The target is a GCN5-related N-acetyltransferase from Frankiaceae, possibly a single domain of the full protein. Its binding site spans helices, strands and loops, and mixes aromatic side chains with both basic and acidic ones.

Target sequence: MVVDVGLVFHVRRITPGDAERLRDVRLAALADAPGSFWQTLAAESARPDADWRARASRNSAGDAHATFLLEQDDTTVGGSVPASDSTPTGDSASTGMVDVYRPSRAPEFRELAAMWVAPAARGTGAADALLDAAVNWARAVGAIGVRLWVVPTNTAAVRLYARHGFERAGDPELDADDGAGKSYMPMLLALDEKAAALPTFVTRALAPWTDEST

Starting minibinder, 92 residues: MEKPLNLNKKQIKTALRAVSKRLDGLEDLMEALHKYGGGSEEAAELMDEAIAEYQVLYRLERKLFRKISRMPDDEDDAKDDAFLYKFYDYAA

In silico complex, binder last:
């Protein structure tokens, strides 16, 4: 067991007041790892402030949409900037995020998206903490499973999901729309043995998220 | 060389509405076949056909919305808010 007295982050659900924080972390993610996401930096940069406020508000409450933010806790490290620098030292920027939402056609599930951790926070357990928060929320709202799509060449993300029990749920799906040629692999974490309680036609219609042999 | 098909945002939104409406109908059909089909071979064949179409259209629905989400806003977006809202999940 490693005693980690240097861990100085926490994970929390977004609030309506976090619209600018959400915008900043989302754009940082797209700038850092554009190959990991469906969305582009150009498209998200063009969104008006009202859209970010609406997204933060929607994802802050209820059982259909949530965003979790990774924040560094300065009180543990005592590393504030000296008082002679009047620039605020309260780190309002988040260093990671994940979205989790209810798919409209598969409301018994939740789906992860926009998973990202800043380079400086990698290897610290921060990504595991974000994923735990999203999965725990999905379980608390009664989802029978959690779905995601991941670029298979993002081996760090694939390993993260695998160590949390996610399994490949089907063949990669090519998005050739813009010539980028990104492939996305579906993964599934089962949360409830009652997944078999769905009528067979429902599980077949939602492939690849289910075993086709049923 | 050009892409085989070059659609504007209005055309993509129109296609998305048609696909979404057909998916709604297939869900209703599959529910009815499950509830009232009586386990007949005819009902089972109709169910298999409905599932196969649903799988194709569900993936198409997601792709169409992702395409819209990458395009600039247009003046009709406010009129479409309720319809487009249900697809927000695909754009992450």
């Amino acid at each position: 067991m490693v005693v980690d007295v240097g861990l100085v982050f926490h994970v929390r659900r977004i609030t309506p007041g976090d619209a600018e924080r959400l915008r900043d972390v989302r754009l940082a993610a797209l700038a850092d790892a554009p190959g990991s996401f469906w969305q582009t930096l150009a498209a998200e940069s063009a969104r008006p402030d009202a859209d970010w406020r609406a997204r933060a508000s929607r994802n802050s409450a209820g059982d259909a949409h949530a965003t979790f933010l990774l924040e560094q806790d300065d009180t543990t490290v005592g590393g504030s900037v000296p008082a002679s620098d009047s620039t605020p030292t309260g780190d309002s920027a988040s260093t990671g995020m994940v979205d989790v939402y209810r798919p409209s056609r598969a409301p018994e599930f939740r789906e992860l998206a926009a998973m990202w951790v800043a380079p400086a926070a990698r290897g610290t357990g921060a990504a595991d903490a974000l994923l735990d928060a999203a999965v725990n929320w999905a379980r608390a709202v009664g989802a029978i499973g959690v779905r995601l799509w991941v670029v298979p060449t993002n081996t760090a993300a694939v390993r993260l999901y695998a160590r949390h029990g996610f399994e490949r749920a089907g063949d990669p799906e090519l998005d050739a729309d813009d010539g980028a040629g990104k492939s996305y692999m579906p993964m599934l974490l089962a949360l409830d043995e009652k997944a078999a309680a769905l009528p067979t036609f429902v599980t077949r219609a939602l492939a690849p998220w289910t075993d086709e042999s049923t | 060389m050009e892409k085989p098909l070059n659609l504007n945002k209005k055309q993509i939104k129109t296609a998305l509405r048609a696909v979404s409406k057909r998916l709604d109908g297939l869900e209703d059909l599959m529910e009815a076949l499950h509830k009232y089909g009586g386990g007949s071979e005819e009902a089972a064949e109709l169910m298999d056909e409905a599932i196969a179409e649903y799988q194709v259209l569900y993936r198409l629905e997601r792709k169409l919305f992702r395409k819209i989400s990458r395009m600039p806003d247009d003046e009709d977006d406010a009129k479409d808010d309720a319809f487009l809202y249900k697809f927000y999940d695909y754009a992450a």

All structures and binding effects described here are computed, and none has been measured in a laboratory. Each trial mutates the template, meaning the best design so far. Numbered positions belong to the binder, while residues written as a letter and number belong to the target.

Trial 1 changes Y to G at position 54 and S to Q at position 69, both in helix 2. The tyrosine rests on target A205, and the serine hydrogen-bonds to Q39. The change is predicted to be neutral for binding, and the template stays. Both new residues only graze the target, suggesting that neither original contact is essential.

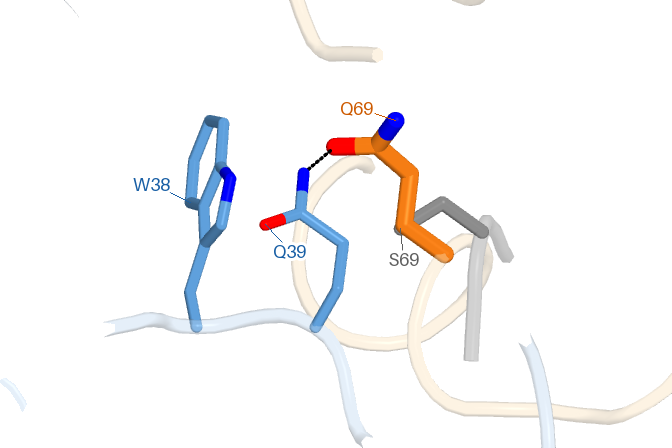
S to Q at position 69 is shown with target W38 and Q39, with the old side chain gray, the new one orange and target residues blue. Here and below, any dashes link polar atoms that lie close in one sampled model; the description keeps to bonds found in a majority of the models.

Trial 2 changes D to L at position 24 in helix 1 and Y to F at position 58 in helix 2. The aspartate forms a salt bridge with target R105, while the tyrosine lies against R105 and hydrogen-bonds to R147. Grafting these mutations onto the template loosens its predicted grip. The binder shifts, with leucine against R105 and phenylalanine against W149. Losing the charge, the hydroxyl or both probably costs more than these contacts return.

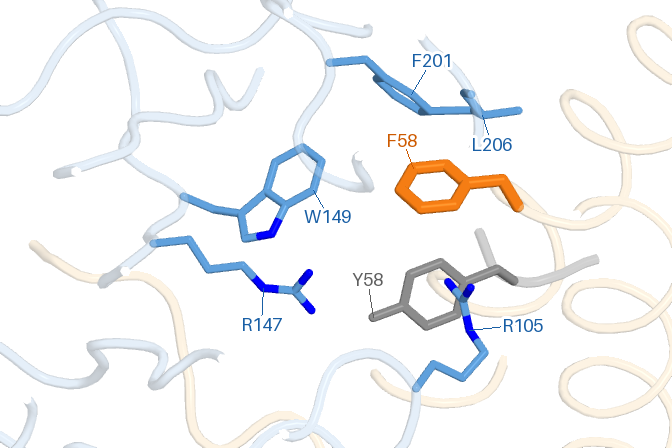
Y to F at position 58 is shown with target R105, R147 and W149.

Trial 3 changes L to F at position 23, E to A at position 61 and K to I at position 86, one in each helix. The original residues surround target R105: leucine touches it, glutamate forms a salt bridge, and lysine brings a like charge close. In this model, the binder appears far worse at binding. It cannot be placed reliably, so the cause is uncertain, although a lost salt bridge or crowding by phenylalanine is plausible.

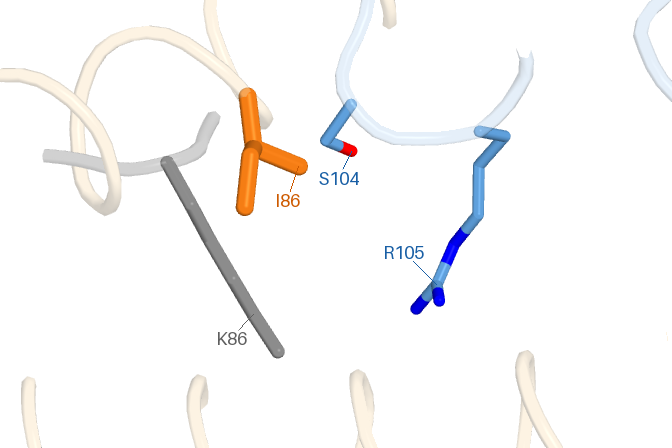
K to I at position 86 is shown with target S104 and R105.

Trial 4 changes Y to E at position 58 and E to P at position 61, replacing two residues that contact target R105. The variant's predicted affinity is lower than the template's. No dependable binding arrangement emerges. Proline removes a salt bridge and, lacking a backbone amide hydrogen, may also distort helix 2.

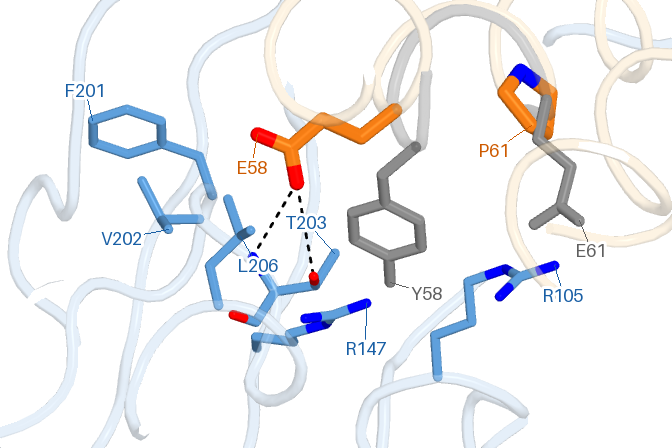
Y to E at position 58 and E to P at position 61 are shown with target R105 and R147.

Trial 5 changes D to Q at position 24, Y to I at position 54 and E to H at position 61. Both acids pair with target R105, and the tyrosine touches A205. With these mutations in place, predicted binding is much weaker than for the template. The new contacts are uncertain, but removing two negative partners of the same arginine is a likely cause.

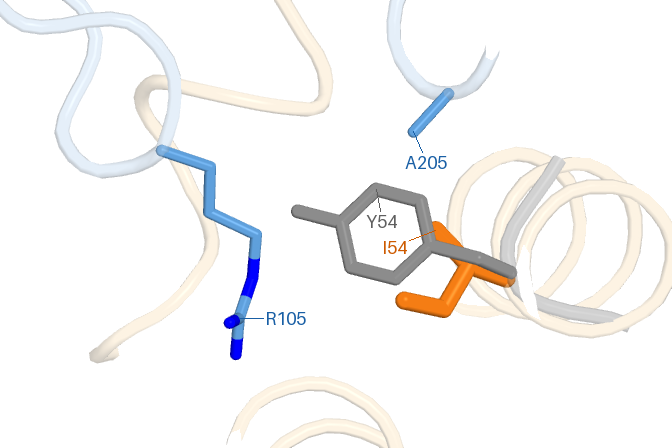
Y to I at position 54 is shown with target R105 and A205, with the variant overlaid on the template's pose.

Trial 6 changes H to F at position 34, E to K at position 61 and A to W at position 91. The histidine in helix 1 lies against target F201, the glutamate pairs with R105, and the alanine in the C-terminal tail brushes R26 and Q39. The modelled interface is plausibly far less stable. The binder has no well-defined placement. Lysine could repel R105, though its effect cannot be separated from those of the new aromatics.

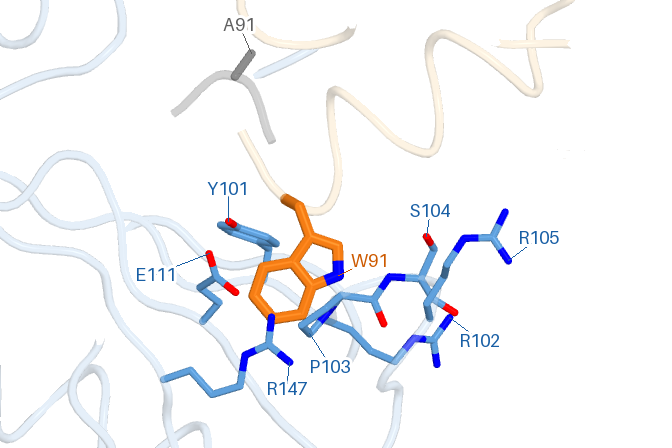
A to W at position 91 is shown with target Y101, R105 and E111, with the variant overlaid on the template's pose.

Trial 7 changes H to Y at position 34 and Y to D at position 90. The histidine contacts target F201, while the tail tyrosine only skims W38, Y101, S104 and R105. The change is predicted to help binding, and this variant becomes the template. The binder repositions, and the new tyrosine touches both P199 and F201. The aspartate forms a salt bridge with R26 and hydrogen-bonds to the backbone of W38 and Q39, while the tyrosine at position 88 gains bonds to D99 and Y101. A better anchored tail is the likely benefit, although neither mutation is tested alone.

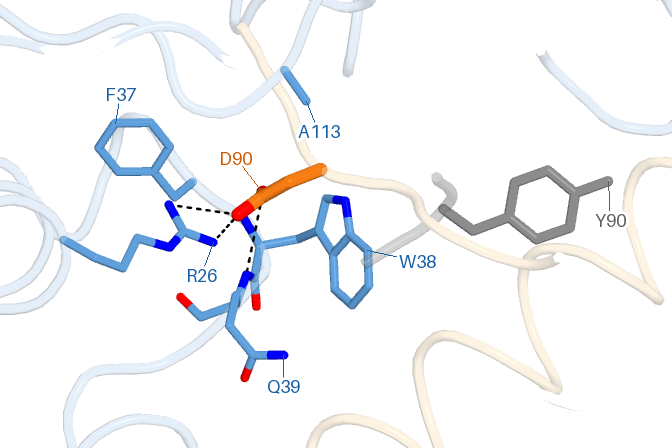
Y to D at position 90 is shown with target R26, F37, W38 and Q39, with the old binder overlaid on the new pose.

Trial 8 changes Y to H at position 34, K to R at position 63 and D to S at position 89. The tyrosine touches target P199 and F201, the helix 2 lysine scarcely reaches L174, and the tail aspartate contacts W38 close to the acidic E111. Adding these mutations improves the predicted grip, and all three carry forward. The restored histidine keeps F201, arginine forms a salt bridge with D177, and serine hydrogen-bonds to Y101 and E111. The binder's leucine at position 5 also engages D177. Better charge matching may explain the gain.

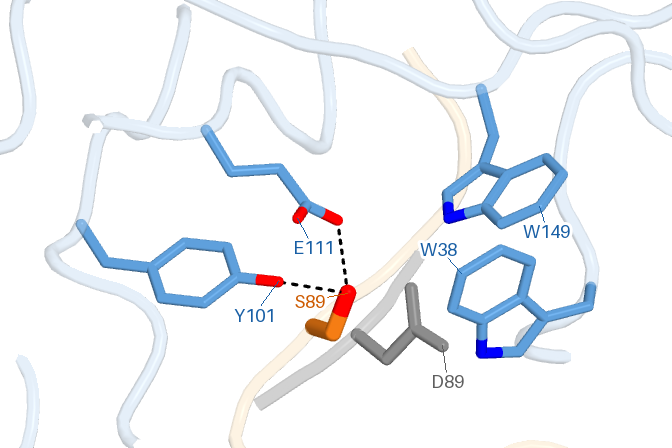
D to S at position 89 is shown with target W38, Y101 and E111.

Trial 9 changes Q to R at position 55 in helix 2 and S to D at position 89. The glutamine hydrogen-bonds to the backbone of target R204, and the serine to Y101 and E111. In this model, the binder appears no better or worse, so the template stays. Arginine keeps the backbone bond and touches A205, while aspartate keeps the Y101 bond despite lying near E111. Either that repulsion is mild or the arginine offsets it.

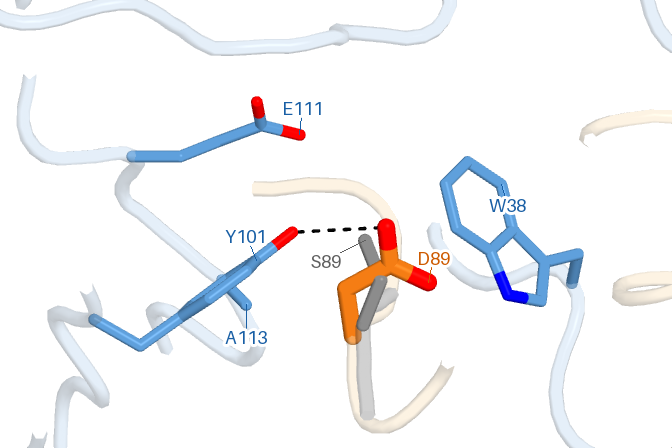
S to D at position 89 is shown with target W38, Y101, E111 and A113.

Trial 10 changes E to K at position 27 in helix 1 and D to Y at position 73 in the loop after helix 2. These acids form salt bridges with target R105 and R47, respectively. Predicted affinity is higher, and the variant becomes the template. The lysine makes no lasting contact, but the tyrosine lies across A46, R47 and P48. Elsewhere, position 85 gains a hydrogen bond to H65 and position 31 meets F201. The ring's broad surface may outweigh the lost salt bridges, particularly as R105 keeps acidic partners at positions 24 and 61.

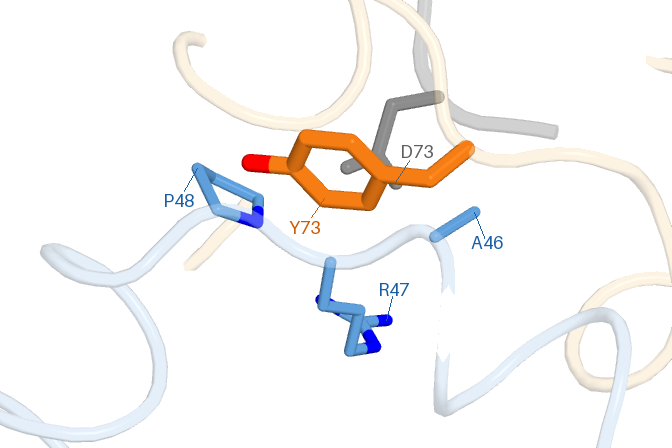
D to Y at position 73 is shown with target A46, R47 and P48.

Trial 11 changes M to L at position 30, D to N at position 81 and K to Y at position 86. The helix 1 methionine covers target F201 and A205, while the two helix 3 residues sit near like charges, D51 and R105 respectively. With these mutations in place, predicted binding is about the same, and they are not kept. Leucine retains only F201, asparagine grazes D51, and tyrosine rests on S104. Any relief from repulsion may be cancelled by lost packing, including that of position 92 against A113.

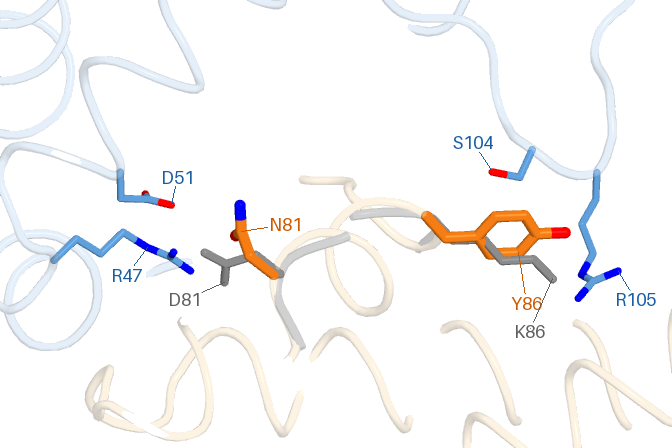
K to Y at position 86 and D to N at position 81 are shown with target R47, D51, S104 and R105.

Trial 12 changes Q to W at position 55, Y to W at position 85 and S to Y at position 89. All three original residues make hydrogen bonds: glutamine to the target's R204 backbone, the helix 3 tyrosine to R58 and H65, and serine to Y101 and E111. The modelled interface is plausibly less stable. Those bonds disappear, although position 85 still touches R58 and position 89 lies against W38 and Y101. Larger rings seem a poor substitute for these polar contacts.

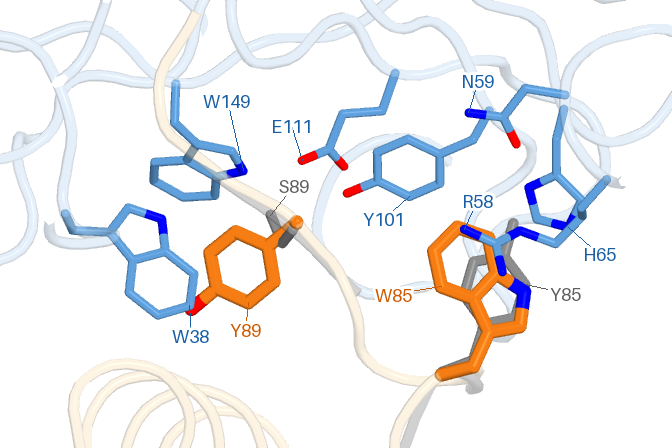
S to Y at position 89 and Y to W at position 85 are shown with target W38, R58, H65, Y101 and E111.

Trial 13 changes H to K at position 34, Q to R at position 55 and S to D at position 89. The histidine touches target F201, the glutamine R204 and A207, and the serine W38, Q39, Y101 and E111. The change is predicted to hurt binding. Lysine finds no stable partner, arginine loses the R204 bond, and aspartate again sits near E111. Positions 30 and 31 also move from F201 to W209. Because the other two mutations are neutral together in trial 9, lysine is the likeliest cause, though the templates differ.

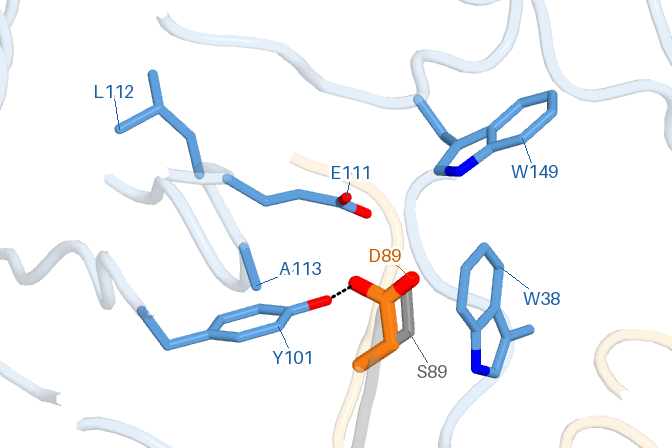
S to D at position 89 is shown with target W38, Y101, E111 and W149.

Trial 14 changes M to H at position 1 and E to R at position 61. The N-terminal methionine touches target L174, and the glutamate pairs with R105. Grafting these mutations onto the template greatly loosens its predicted grip. Histidine makes no persistent contact, and arginine places a positive charge beside R105. The binder shifts, and position 85 loses its bonds to R58 and H65. Charge reversal probably dominates, consistent with the decline of every other variant lacking this glutamate.

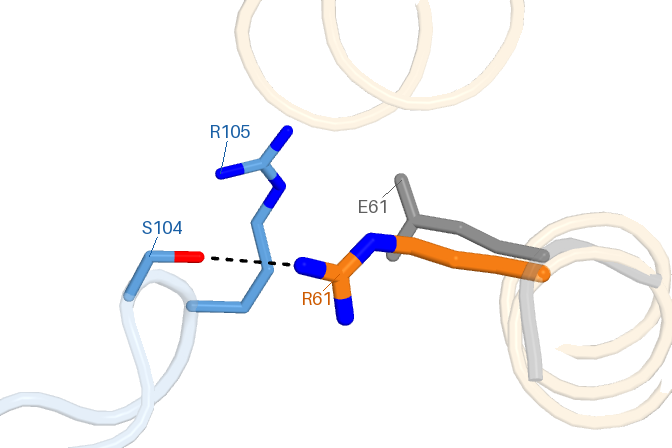
E to R at position 61 is shown with target S104 and R105.

Trial 15 changes M to I at position 1, Q to M at position 55 and K to E at position 67. The methionine contacts target L174, the glutamine bonds to the R204 backbone, and the helix 2 lysine pairs with D177. In this model, the binder appears much worse at binding. Positions 1 and 55 largely disengage, glutamate faces the like charge of D177, and position 5 loses its hold on that residue. Repulsion from this acidic loop probably compounds the lost contacts.

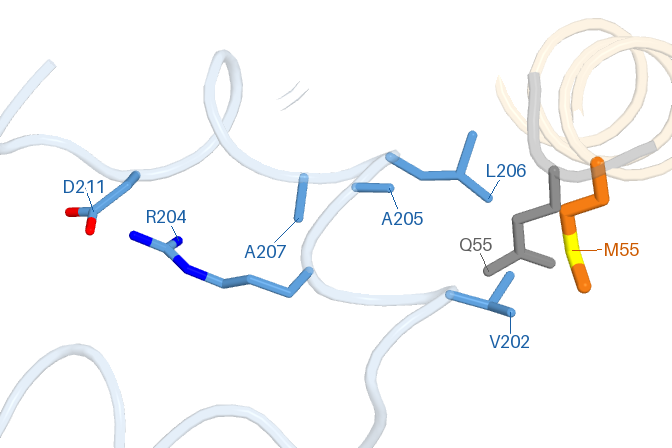
Q to M at position 55 is shown with target R204, L206 and A207.

Trial 16 changes Y to D at position 85, F to W at position 87 and D to Y at position 90. The tyrosine bonds to target R58 and H65, the phenylalanine has no regular partner, and the aspartate engages R26 and the loop from F37 to Q39. Predicted affinity is lower than the template's. Neither position 85 nor 87 holds the target, and the new tyrosine moves to Y101, while position 88 loses its bonds to D99 and Y101. Disruption of the tail's polar network is a likely explanation.

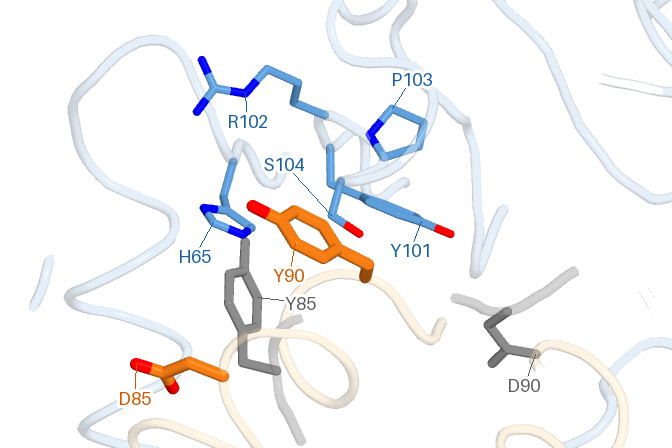
D to Y at position 90 and Y to D at position 85 are shown with target H65 and Y101, with the old binder overlaid on the new pose.

Trial 17 changes R to E at position 59 and R to N at position 62 in helix 2. The first arginine touches target E173, and the second forms a salt bridge with it while lying against W149. With these mutations in place, predicted binding is weaker. Neither replacement maintains a target contact, and position 5 releases D177. Arginine's reach and positive charge appear to suit this acidic and aromatic patch.

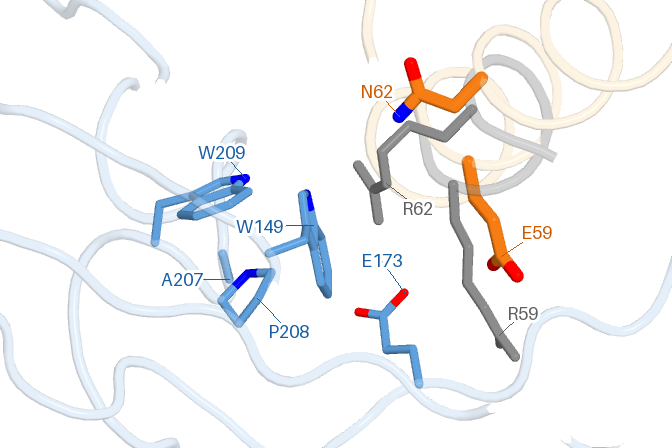
R to N at position 62 and R to E at position 59 are shown with target W149 and E173.

Trial 18 changes L to A at position 23, Y to S at position 73 and D to Y at position 90. The leucine touches target R105, the tyrosine covers A46 to P48, and the aspartate links R26 with the W38 loop. The modelled interface is plausibly far less stable. All three replacements make only glancing contact. The two smaller side chains probably give up packing surface, while tyrosine cannot supply the aspartate's charge.

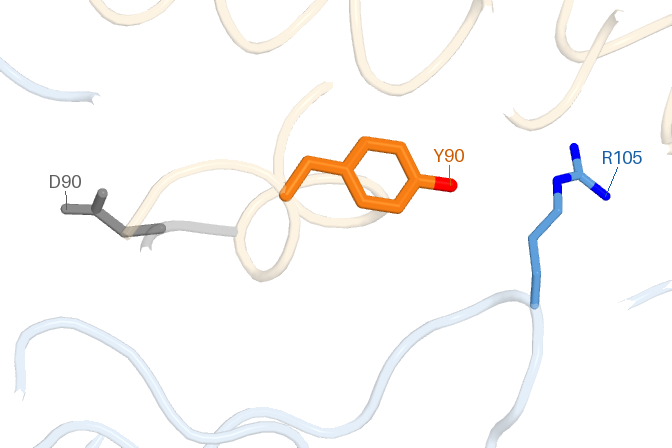
D to Y at position 90 is shown with target R105, with the old binder overlaid on the new pose.

The best design overall is the variant from trial 10, which has a confidently modelled interface and is predicted to bind far better than the start. It carries E to K at position 27, K to R at position 63, D to Y at position 73, D to S at position 89 and Y to D at position 90.

Final sequence: MEKPLNLNKKQIKTALRAVSKRLDGLKDLMEALHKYGGGSEEAAELMDEAIAEYQVLYRLERRLFRKISRMPYDEDDAKDDAFLYKFYSDAA

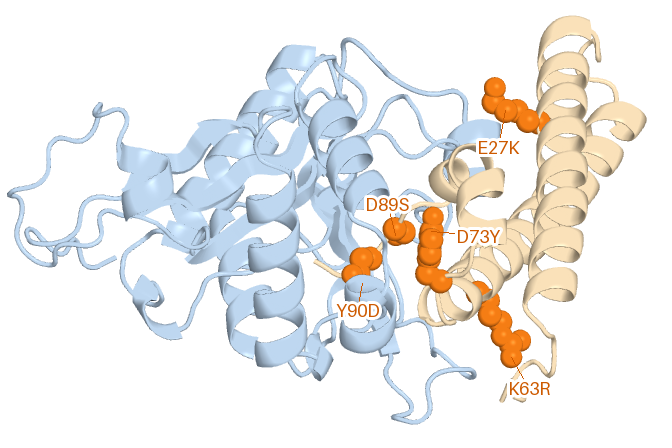
The final complex is shown with the target pale blue, the binder pale orange and the side chains that differ from the start as orange spheres.

Although grouped mutations leave individual contributions uncertain, the predictions favor matching the target's charge patch by patch. Around target R105, they favor acids at positions 24 and 61, supported by leucine at 23 and tyrosine at 58. Along the acidic loop from E173 to D178, they favor long basic side chains at positions 59, 62, 63, 66, 67 and 70. Nonpolar residues at positions 30, 47 and 51 cover F201, together with a histidine or tyrosine ring at 34, and tyrosine at 73 suits the surface from A46 to P48. Near the C terminus, the preference is for hydrogen-bonding tyrosines at 85 and 88, a small polar residue at 89, and aspartate at 90 facing R26. The predictions argue against replacing the glutamate at 61, placing acids at 59 or 67, putting lysine at 34, or trading the compact polar residues at 89 and 90 for bulky aromatics.